Engineer: An arginine on one strand of our target, a DUF7668 domain-containing protein, touches two heavy-chain loops of an antibody Fv at once.

The target sequence: MLQKDDAEHSVPQPLRSTFRQIAEAFVVGDYQLREHPIDGVKPIGADTARWIAESISAYGDELSTLNEQTWERSVYRWMDGHWLALVDLTTRAEPVSDLALHLKLYECGDVEVYGVFVP

The starting Fv: VH: EVQLVESGGGLVQPGRSLRLSCTASGFDFEYFDMSWVRQAPGKGLEWVAEIKIKTFNYHTEYAESVKGRFTISRDDSKSIVYLQMNSLRTEDTALYYCTRANGMSRDGISAGPVTITVWGKGTTVTVSS VL: DIQMTQSPSSVSASVGDRVTITCRASQSINRWLNWYQQKPGKAPKLLIYAAGNRQTGVPSRFSGSGSGTDFTLTISSLQPEDFASYFCQQAYSYPWTFGGGTKVEME

How do they meet?

Analyst: That is target Arg77, numbering each chain sequentially with no antibody scheme. Heavy-chain CDR-H3 lies across the neighbouring strands, CDR-H1 also reaches target Asp6, and the light chain touches target Trp51, His82 and Phe117. All structures and outcomes here come from comparing computed interfaces, and none is measured. Each round mutates the parent, the best design so far.

Engineer: What happens with heavy-chain p.Phe27His and light-chain p.Thr56Val?

Analyst: The pair ranks far lower than the parent. Heavy-chain Phe27 only grazes target Asp6, while light-chain Thr56 rests against target Gly81 and hydrogen-bonds to His82. Valine lacks the hydroxyl for that bond, but the variant has no reliable pose, and either mutation could be responsible.

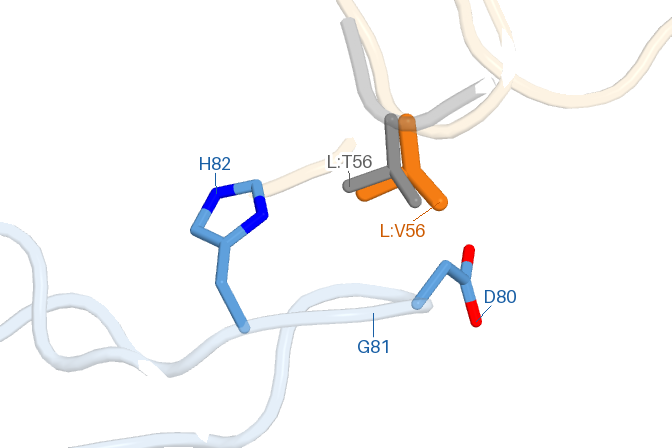
Light-chain p.Thr56Val overlaid on the parent's pose, with the old side chain gray, the new one orange and target Asp80, Gly81 and His82 blue. Throughout, dashed lines are the polar contacts of just the one model drawn; a bond that most other predictions lack is treated as absent in the text.

Engineer: And heavy-chain p.Arg106Lys?

Analyst: It is predicted to be very harmful. Heavy-chain Arg106 forms a salt bridge with target Asp88, despite lying near the positive Arg73. The lysine variant keeps the charge yet cannot be placed confidently, suggesting that arginine's reach or its broad guanidinium group matters.

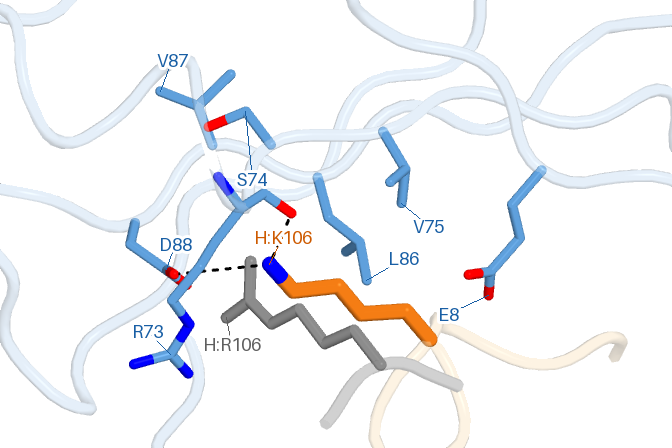
Heavy-chain p.Arg106Lys beside target Glu8, Arg73 and Asp88.

Engineer: What about heavy-chain p.Arg106Leu with light-chain p.Arg31Lys?

Analyst: This ranks far lower, and its pose is uncertain. Leucine cannot form the salt bridge to target Asp88, which fits a need for arginine there. Light-chain Arg31 lies against target Trp51 in the parent, so its replacement may also contribute.

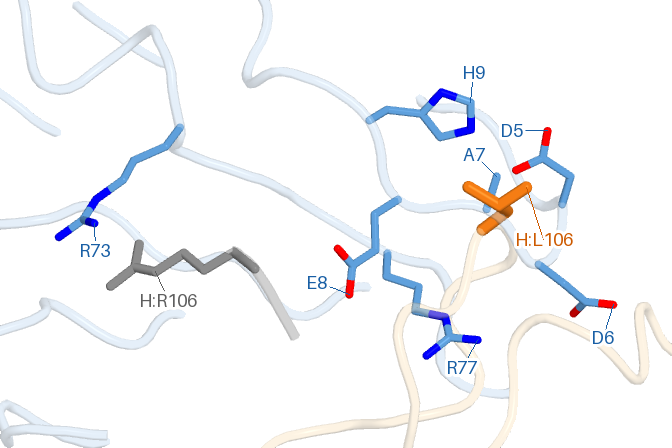
Heavy-chain p.Arg106Leu overlaid on the parent's pose, with target Glu8, Arg73 and Arg77.

Engineer: How does heavy-chain p.Gly103Arg/p.Met104Phe fare?

Analyst: It ranks higher and becomes the parent. Heavy-chain position 103 keeps its backbone hydrogen bond to target Arg77. Phenylalanine covers the same target residues as methionine, Val75, Tyr76, Arg77, Leu84 and Leu86, and adds Glu8 and Ala85. A rigid ring plausibly fills this largely hydrophobic patch better, though neither mutation is isolated. New hydrogen bonds also join heavy-chain Arg106 to the target's Arg73 backbone, and light-chain Tyr49 to target His82.

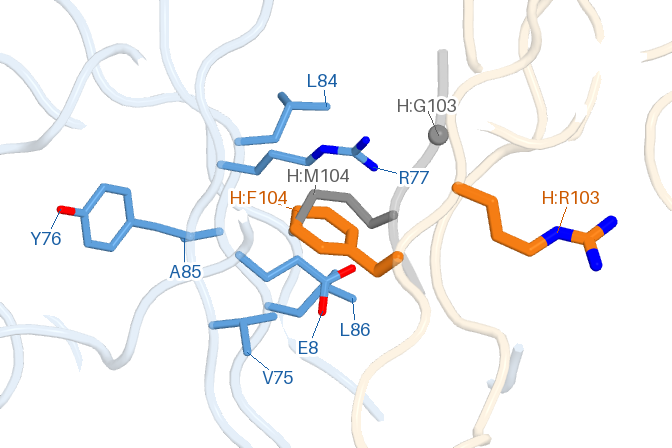
Heavy-chain p.Gly103Arg/p.Met104Phe with target Val75, Arg77, Leu84 and Leu86.

Engineer: What does light-chain p.Asn53Gln do?

Analyst: It is predicted to be very helpful, and is carried forward. This CDR-L2 residue still leans on target Tyr114, but now also hydrogen-bonds to Glu112. The extra methylene probably brings the amide within reach of the carboxylate. Light-chain Thr56 gains a bond to the backbone of target Gly81 as well.

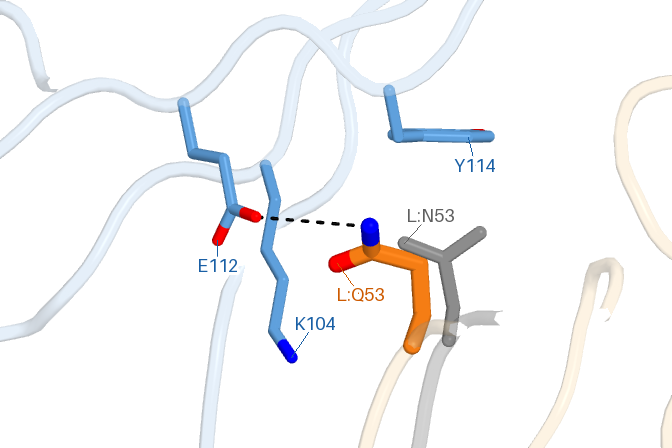
Light-chain p.Asn53Gln near target Lys104, Glu112 and Tyr114.

Engineer: And heavy-chain p.Arg100Asn/p.Pro113Arg?

Analyst: That ranks far lower than the parent. Heavy-chain Arg100 pairs with target Asp80, and heavy-chain Pro113 sits against target Leu84 and Tyr114. Removing a salt bridge while putting a charge on a hydrophobic surface could hurt twice, but there is no dependable pose to check.

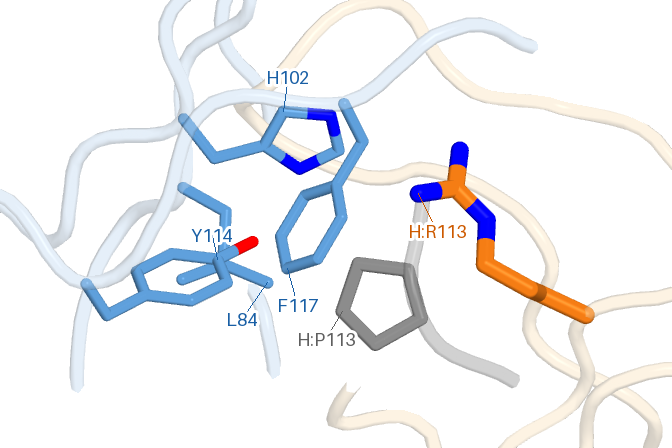
Heavy-chain p.Pro113Arg overlaid on the parent's pose, with target Leu84, His102 and Tyr114.

Engineer: What comes of heavy-chain p.Ser110Asp/p.Ala111Arg?

Analyst: The pair is predicted to be helpful, and both mutations join the parent. Neither old residue has a lasting target contact, nor does the new aspartate. Heavy-chain Arg111, however, forms a salt bridge with target Asp88, lies on Leu86 and hydrogen-bonds to the Arg73 backbone. It approaches that residue's positive charge, while heavy-chain Arg106 leaves it. The contacts point to the new arginine, but an indirect effect of the aspartate remains possible.

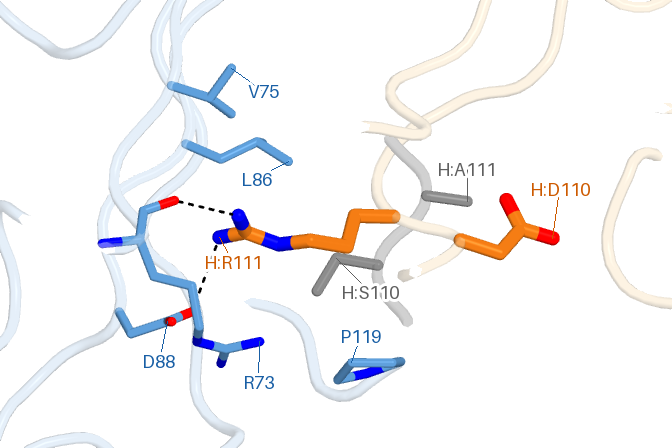
Heavy-chain p.Ser110Asp/p.Ala111Arg with target Arg73, Leu86 and Asp88.

Engineer: How about heavy-chain p.Arg103Pro with light-chain p.Arg31Ala?

Analyst: It ranks lower. Proline preserves the backbone bond to target Arg77, but nearby heavy-chain Asn102 loses its bond to target Asp80, and heavy-chain Phe104 loses touch with target Glu8 and Met79. Light-chain Arg31 spans target Trp51 and Phe117, whereas alanine reaches only Phe117. Either a constrained loop or the shorter side chain could explain the drop.

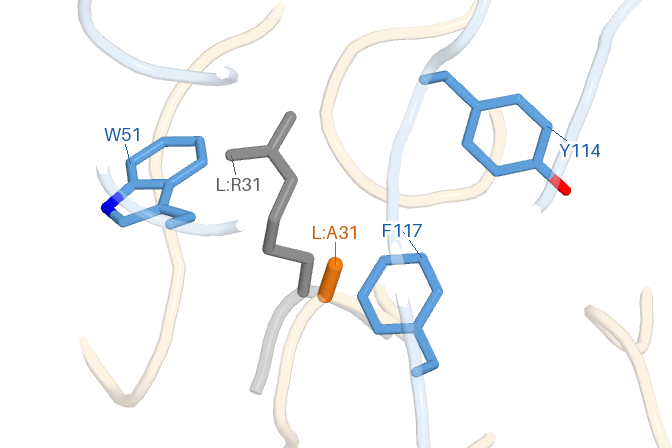
Light-chain p.Arg31Ala beside target Trp51, Tyr114 and Phe117.

Engineer: And in CDR-H1, heavy-chain p.Asp28Arg/p.Tyr31Trp?

Analyst: Together they are predicted to be very harmful. Heavy-chain Asp28 makes a backbone hydrogen bond with target Asp6 despite their like charges. Arginine looks complementary, yet hardly reaches it. Tryptophan still covers target Asp6 and Ala7 but loses the tyrosine's backbone bond to Arg77. Backbone fit may matter more here than charge matching.

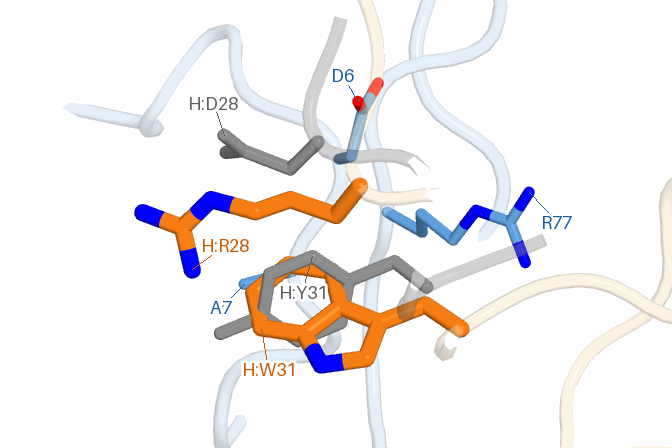
Heavy-chain p.Asp28Arg/p.Tyr31Trp with target Asp6, Ala7 and Arg77.

Engineer: What of heavy-chain p.Phe104Leu with light-chain p.Trp32Phe?

Analyst: This variant ranks lower. Leucine keeps most of the hydrophobic patch, trading target Tyr76 for Ala85. Light-chain Trp32 touches target His102 and Phe117, while the smaller ring keeps only Phe117. Both side chains shrink, so looser packing is a reasonable inference.

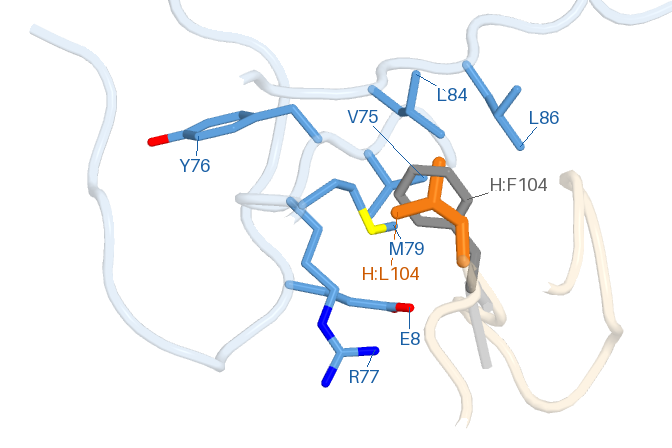
Heavy-chain p.Phe104Leu among target Val75, Tyr76, Leu84 and Leu86.

Engineer: Where does heavy-chain p.Ser105Thr/p.Arg111Tyr rank?

Analyst: Far lower than the parent. Threonine loses the serine's backbone bond to target Glu8. Tyrosine touches target Leu86, Ala100 and Pro119 and makes a backbone bond with His102, but gives up the Asp88 salt bridge. Heavy-chain Tyr31 also loses its bond to target Arg77. The added packing apparently cannot repay these polar losses.

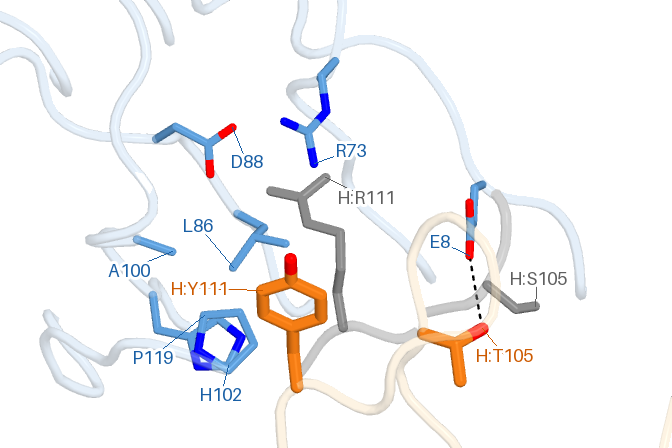
Heavy-chain p.Ser105Thr/p.Arg111Tyr with target Glu8, Leu86, Asp88 and His102.

Engineer: And heavy-chain p.Arg103Ala with light-chain p.Arg31Phe?

Analyst: The combination is predicted to be harmful. Direct contacts don't explain it: alanine keeps the backbone bond to target Arg77, and phenylalanine still meets Trp51 and Phe117. The cost may be indirect, since heavy-chain Asn102 and Thr117 both lose hydrogen bonds to target Asp80.

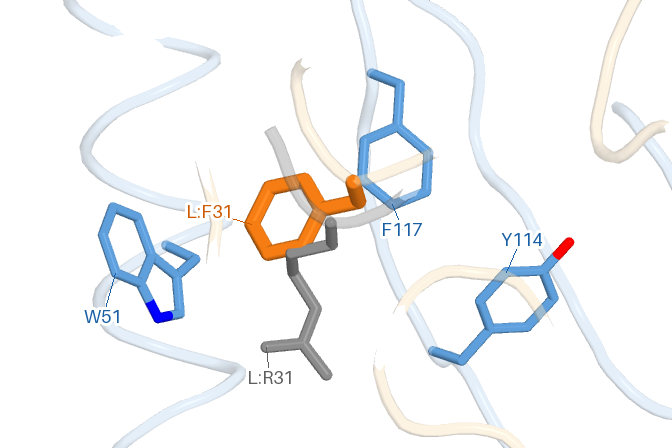
Light-chain p.Arg31Phe near target Trp51, Tyr114 and Phe117.

Engineer: What about heavy-chain p.Phe27Tyr with light-chain p.Arg31Tyr?

Analyst: It ranks lower. Heavy-chain position 27 still only brushes target Asp6, and the light-chain tyrosine retains target Trp51 and Phe117. Light-chain Asn30 loses contact with target Phe117, but otherwise the contacts offer little explanation.

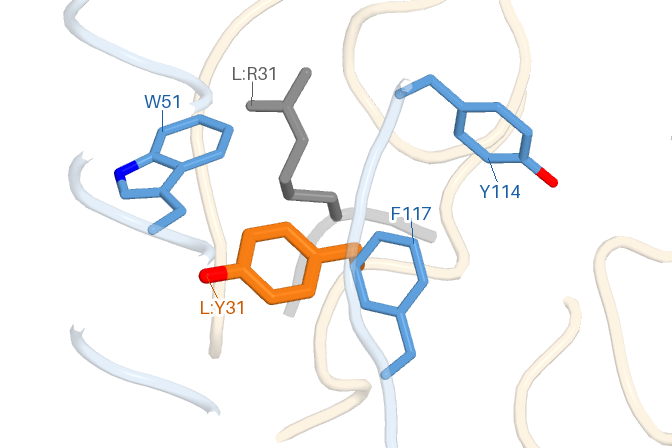
Light-chain p.Arg31Tyr with target Trp51, Tyr114 and Phe117.

Engineer: How do heavy-chain p.Arg111Asn and light-chain p.Tyr49Gln fare?

Analyst: They are predicted to be very harmful, leaving no trustworthy pose. Short, neutral asparagine cannot reproduce the salt bridge to target Asp88. Glutamine lacks the ring that light-chain Tyr49 sets against target His82 and Leu84. Either loss might suffice.

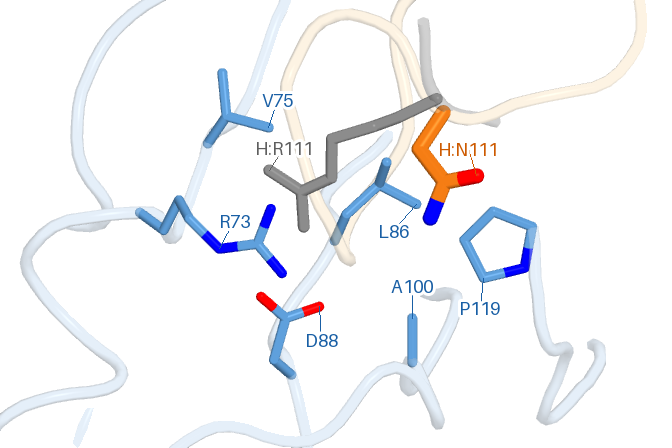
Heavy-chain p.Arg111Asn overlaid on the parent's pose, with target Arg73, Leu86 and Asp88.

Engineer: And heavy-chain p.Tyr31Lys/p.Phe104Asn?

Analyst: That ranks far lower, and the complex cannot be modelled with confidence. One mutation removes the ring against target Asp6 and Ala7. The other offers a small polar amide to target Val75, Leu84 and Leu86, probably a poor match, though the two effects cannot be separated.

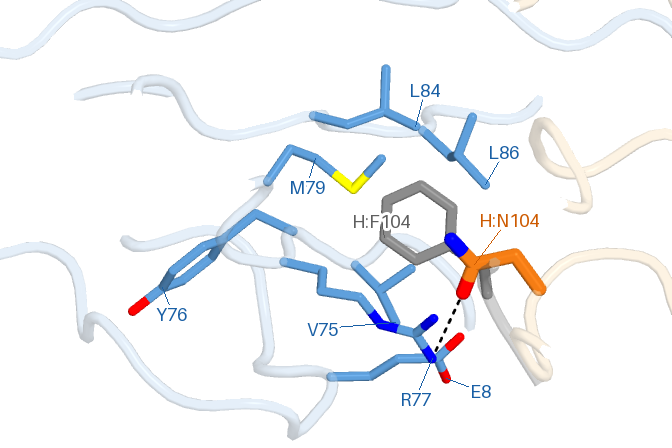
Heavy-chain p.Phe104Asn among target Val75, Arg77, Leu84 and Leu86.

Engineer: What happens with heavy-chain p.Thr117Arg and light-chain p.Gln55Leu?

Analyst: The pair is predicted to be very harmful. Arginine replaces the threonine's hydrogen bond to target Asp80 with a salt bridge and bonds to the Met79 backbone. However, heavy-chain Arg100 and Asn102 lose their own links to target Asp80, so the newcomer may simply displace them. Leucine also forfeits the glutamine's hydrogen bonds to the target backbone at Met79 and Asp80.

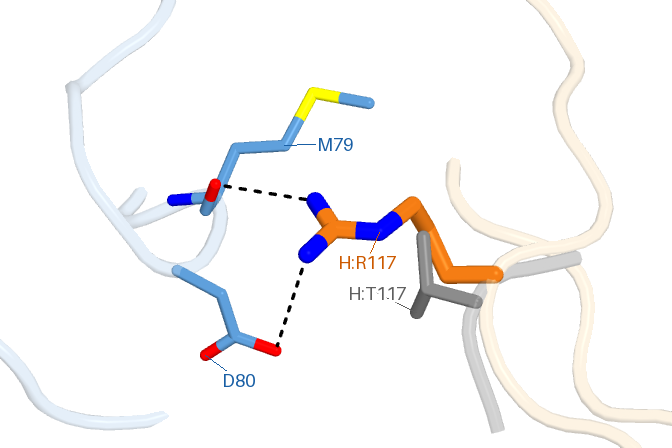
Heavy-chain p.Thr117Arg beside target Met79 and Asp80.

Engineer: And light-chain p.Tyr49Leu?

Analyst: It ranks far lower. This framework tyrosine hydrogen-bonds to target His82 and presses against His82 and Leu84, while leucine holds no stable contact. Heavy-chain Phe104, Pro113 and Thr117 lose contacts too, suggesting that the tyrosine helps seat CDR-H3 and that hydrophobicity alone is not enough.

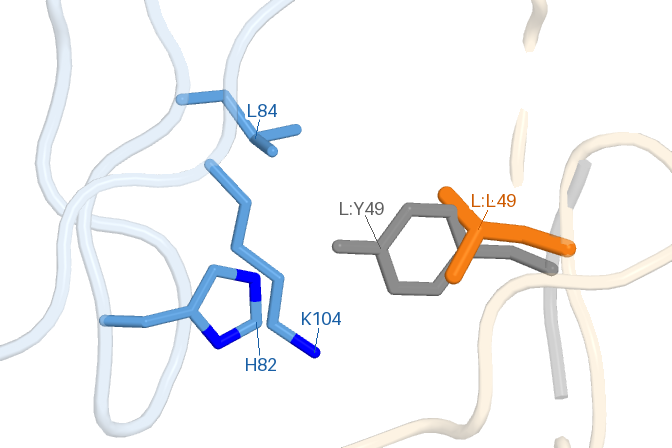
Light-chain p.Tyr49Leu near target His82, Leu84 and Lys104.

Engineer: Which design ranks highest overall?

Analyst: The one carrying heavy-chain p.Gly103Arg/p.Met104Phe/p.Ser110Asp/p.Ala111Arg and light-chain p.Asn53Gln. It ranks far higher than the start, with a confidently predicted interface.

Its sequence: VH: EVQLVESGGGLVQPGRSLRLSCTASGFDFEYFDMSWVRQAPGKGLEWVAEIKIKTFNYHTEYAESVKGRFTISRDDSKSIVYLQMNSLRTEDTALYYCTRANRFSRDGIDRGPVTITVWGKGTTVTVSS VL: DIQMTQSPSSVSASVGDRVTITCRASQSINRWLNWYQQKPGKAPKLLIYAAGQRQTGVPSRFSGSGSGTDFTLTISSLQPEDFASYFCQQAYSYPWTFGGGTKVEME

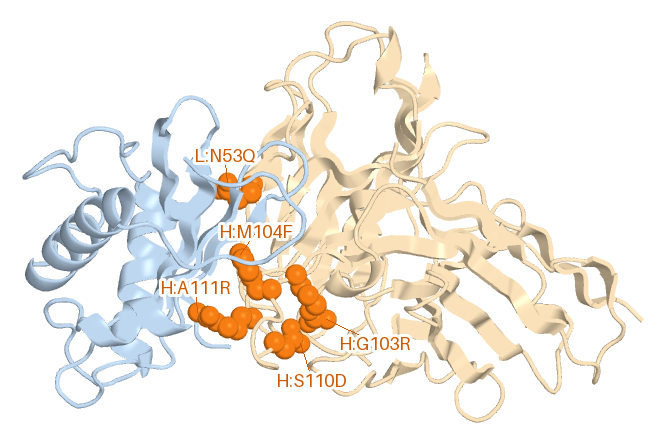
The whole final complex, with the target pale blue, the binder pale orange and side chains that differ from the start as orange spheres.

Engineer: So what does this target want from a binder?

Analyst: The predictions favor a hydrophobic centre ringed by well-placed polar contacts. That means phenylalanine at heavy-chain 104, over target Val75, Leu84 and Leu86, and arginines at heavy-chain 100 and 111 for target Asp80 and Asp88. Arginine is also favored at heavy-chain 106, although in the final design it lies against target Glu8 and Val75. Heavy-chain Asp28, Tyr31, Arg103 and Ser105 supply backbone bonds around target Asp6, Glu8 and Arg77.

On the light chain, single mutations support Tyr49 against target His82 and Gln53 against target Tyr114, though the glutamine's bond to target Glu112 is absent from the final model. Paired mutations more tentatively favor light-chain Arg31 and Trp32 at the target's aromatic residues, and polar light-chain Gln55 and Thr56 along the target's Met79 to His82 stretch.

The predictions disfavor shrinking the aromatic contacts, replacing hydrogen-bonding side chains with aliphatic ones, and adding a complementary charge at the expense of existing bonds.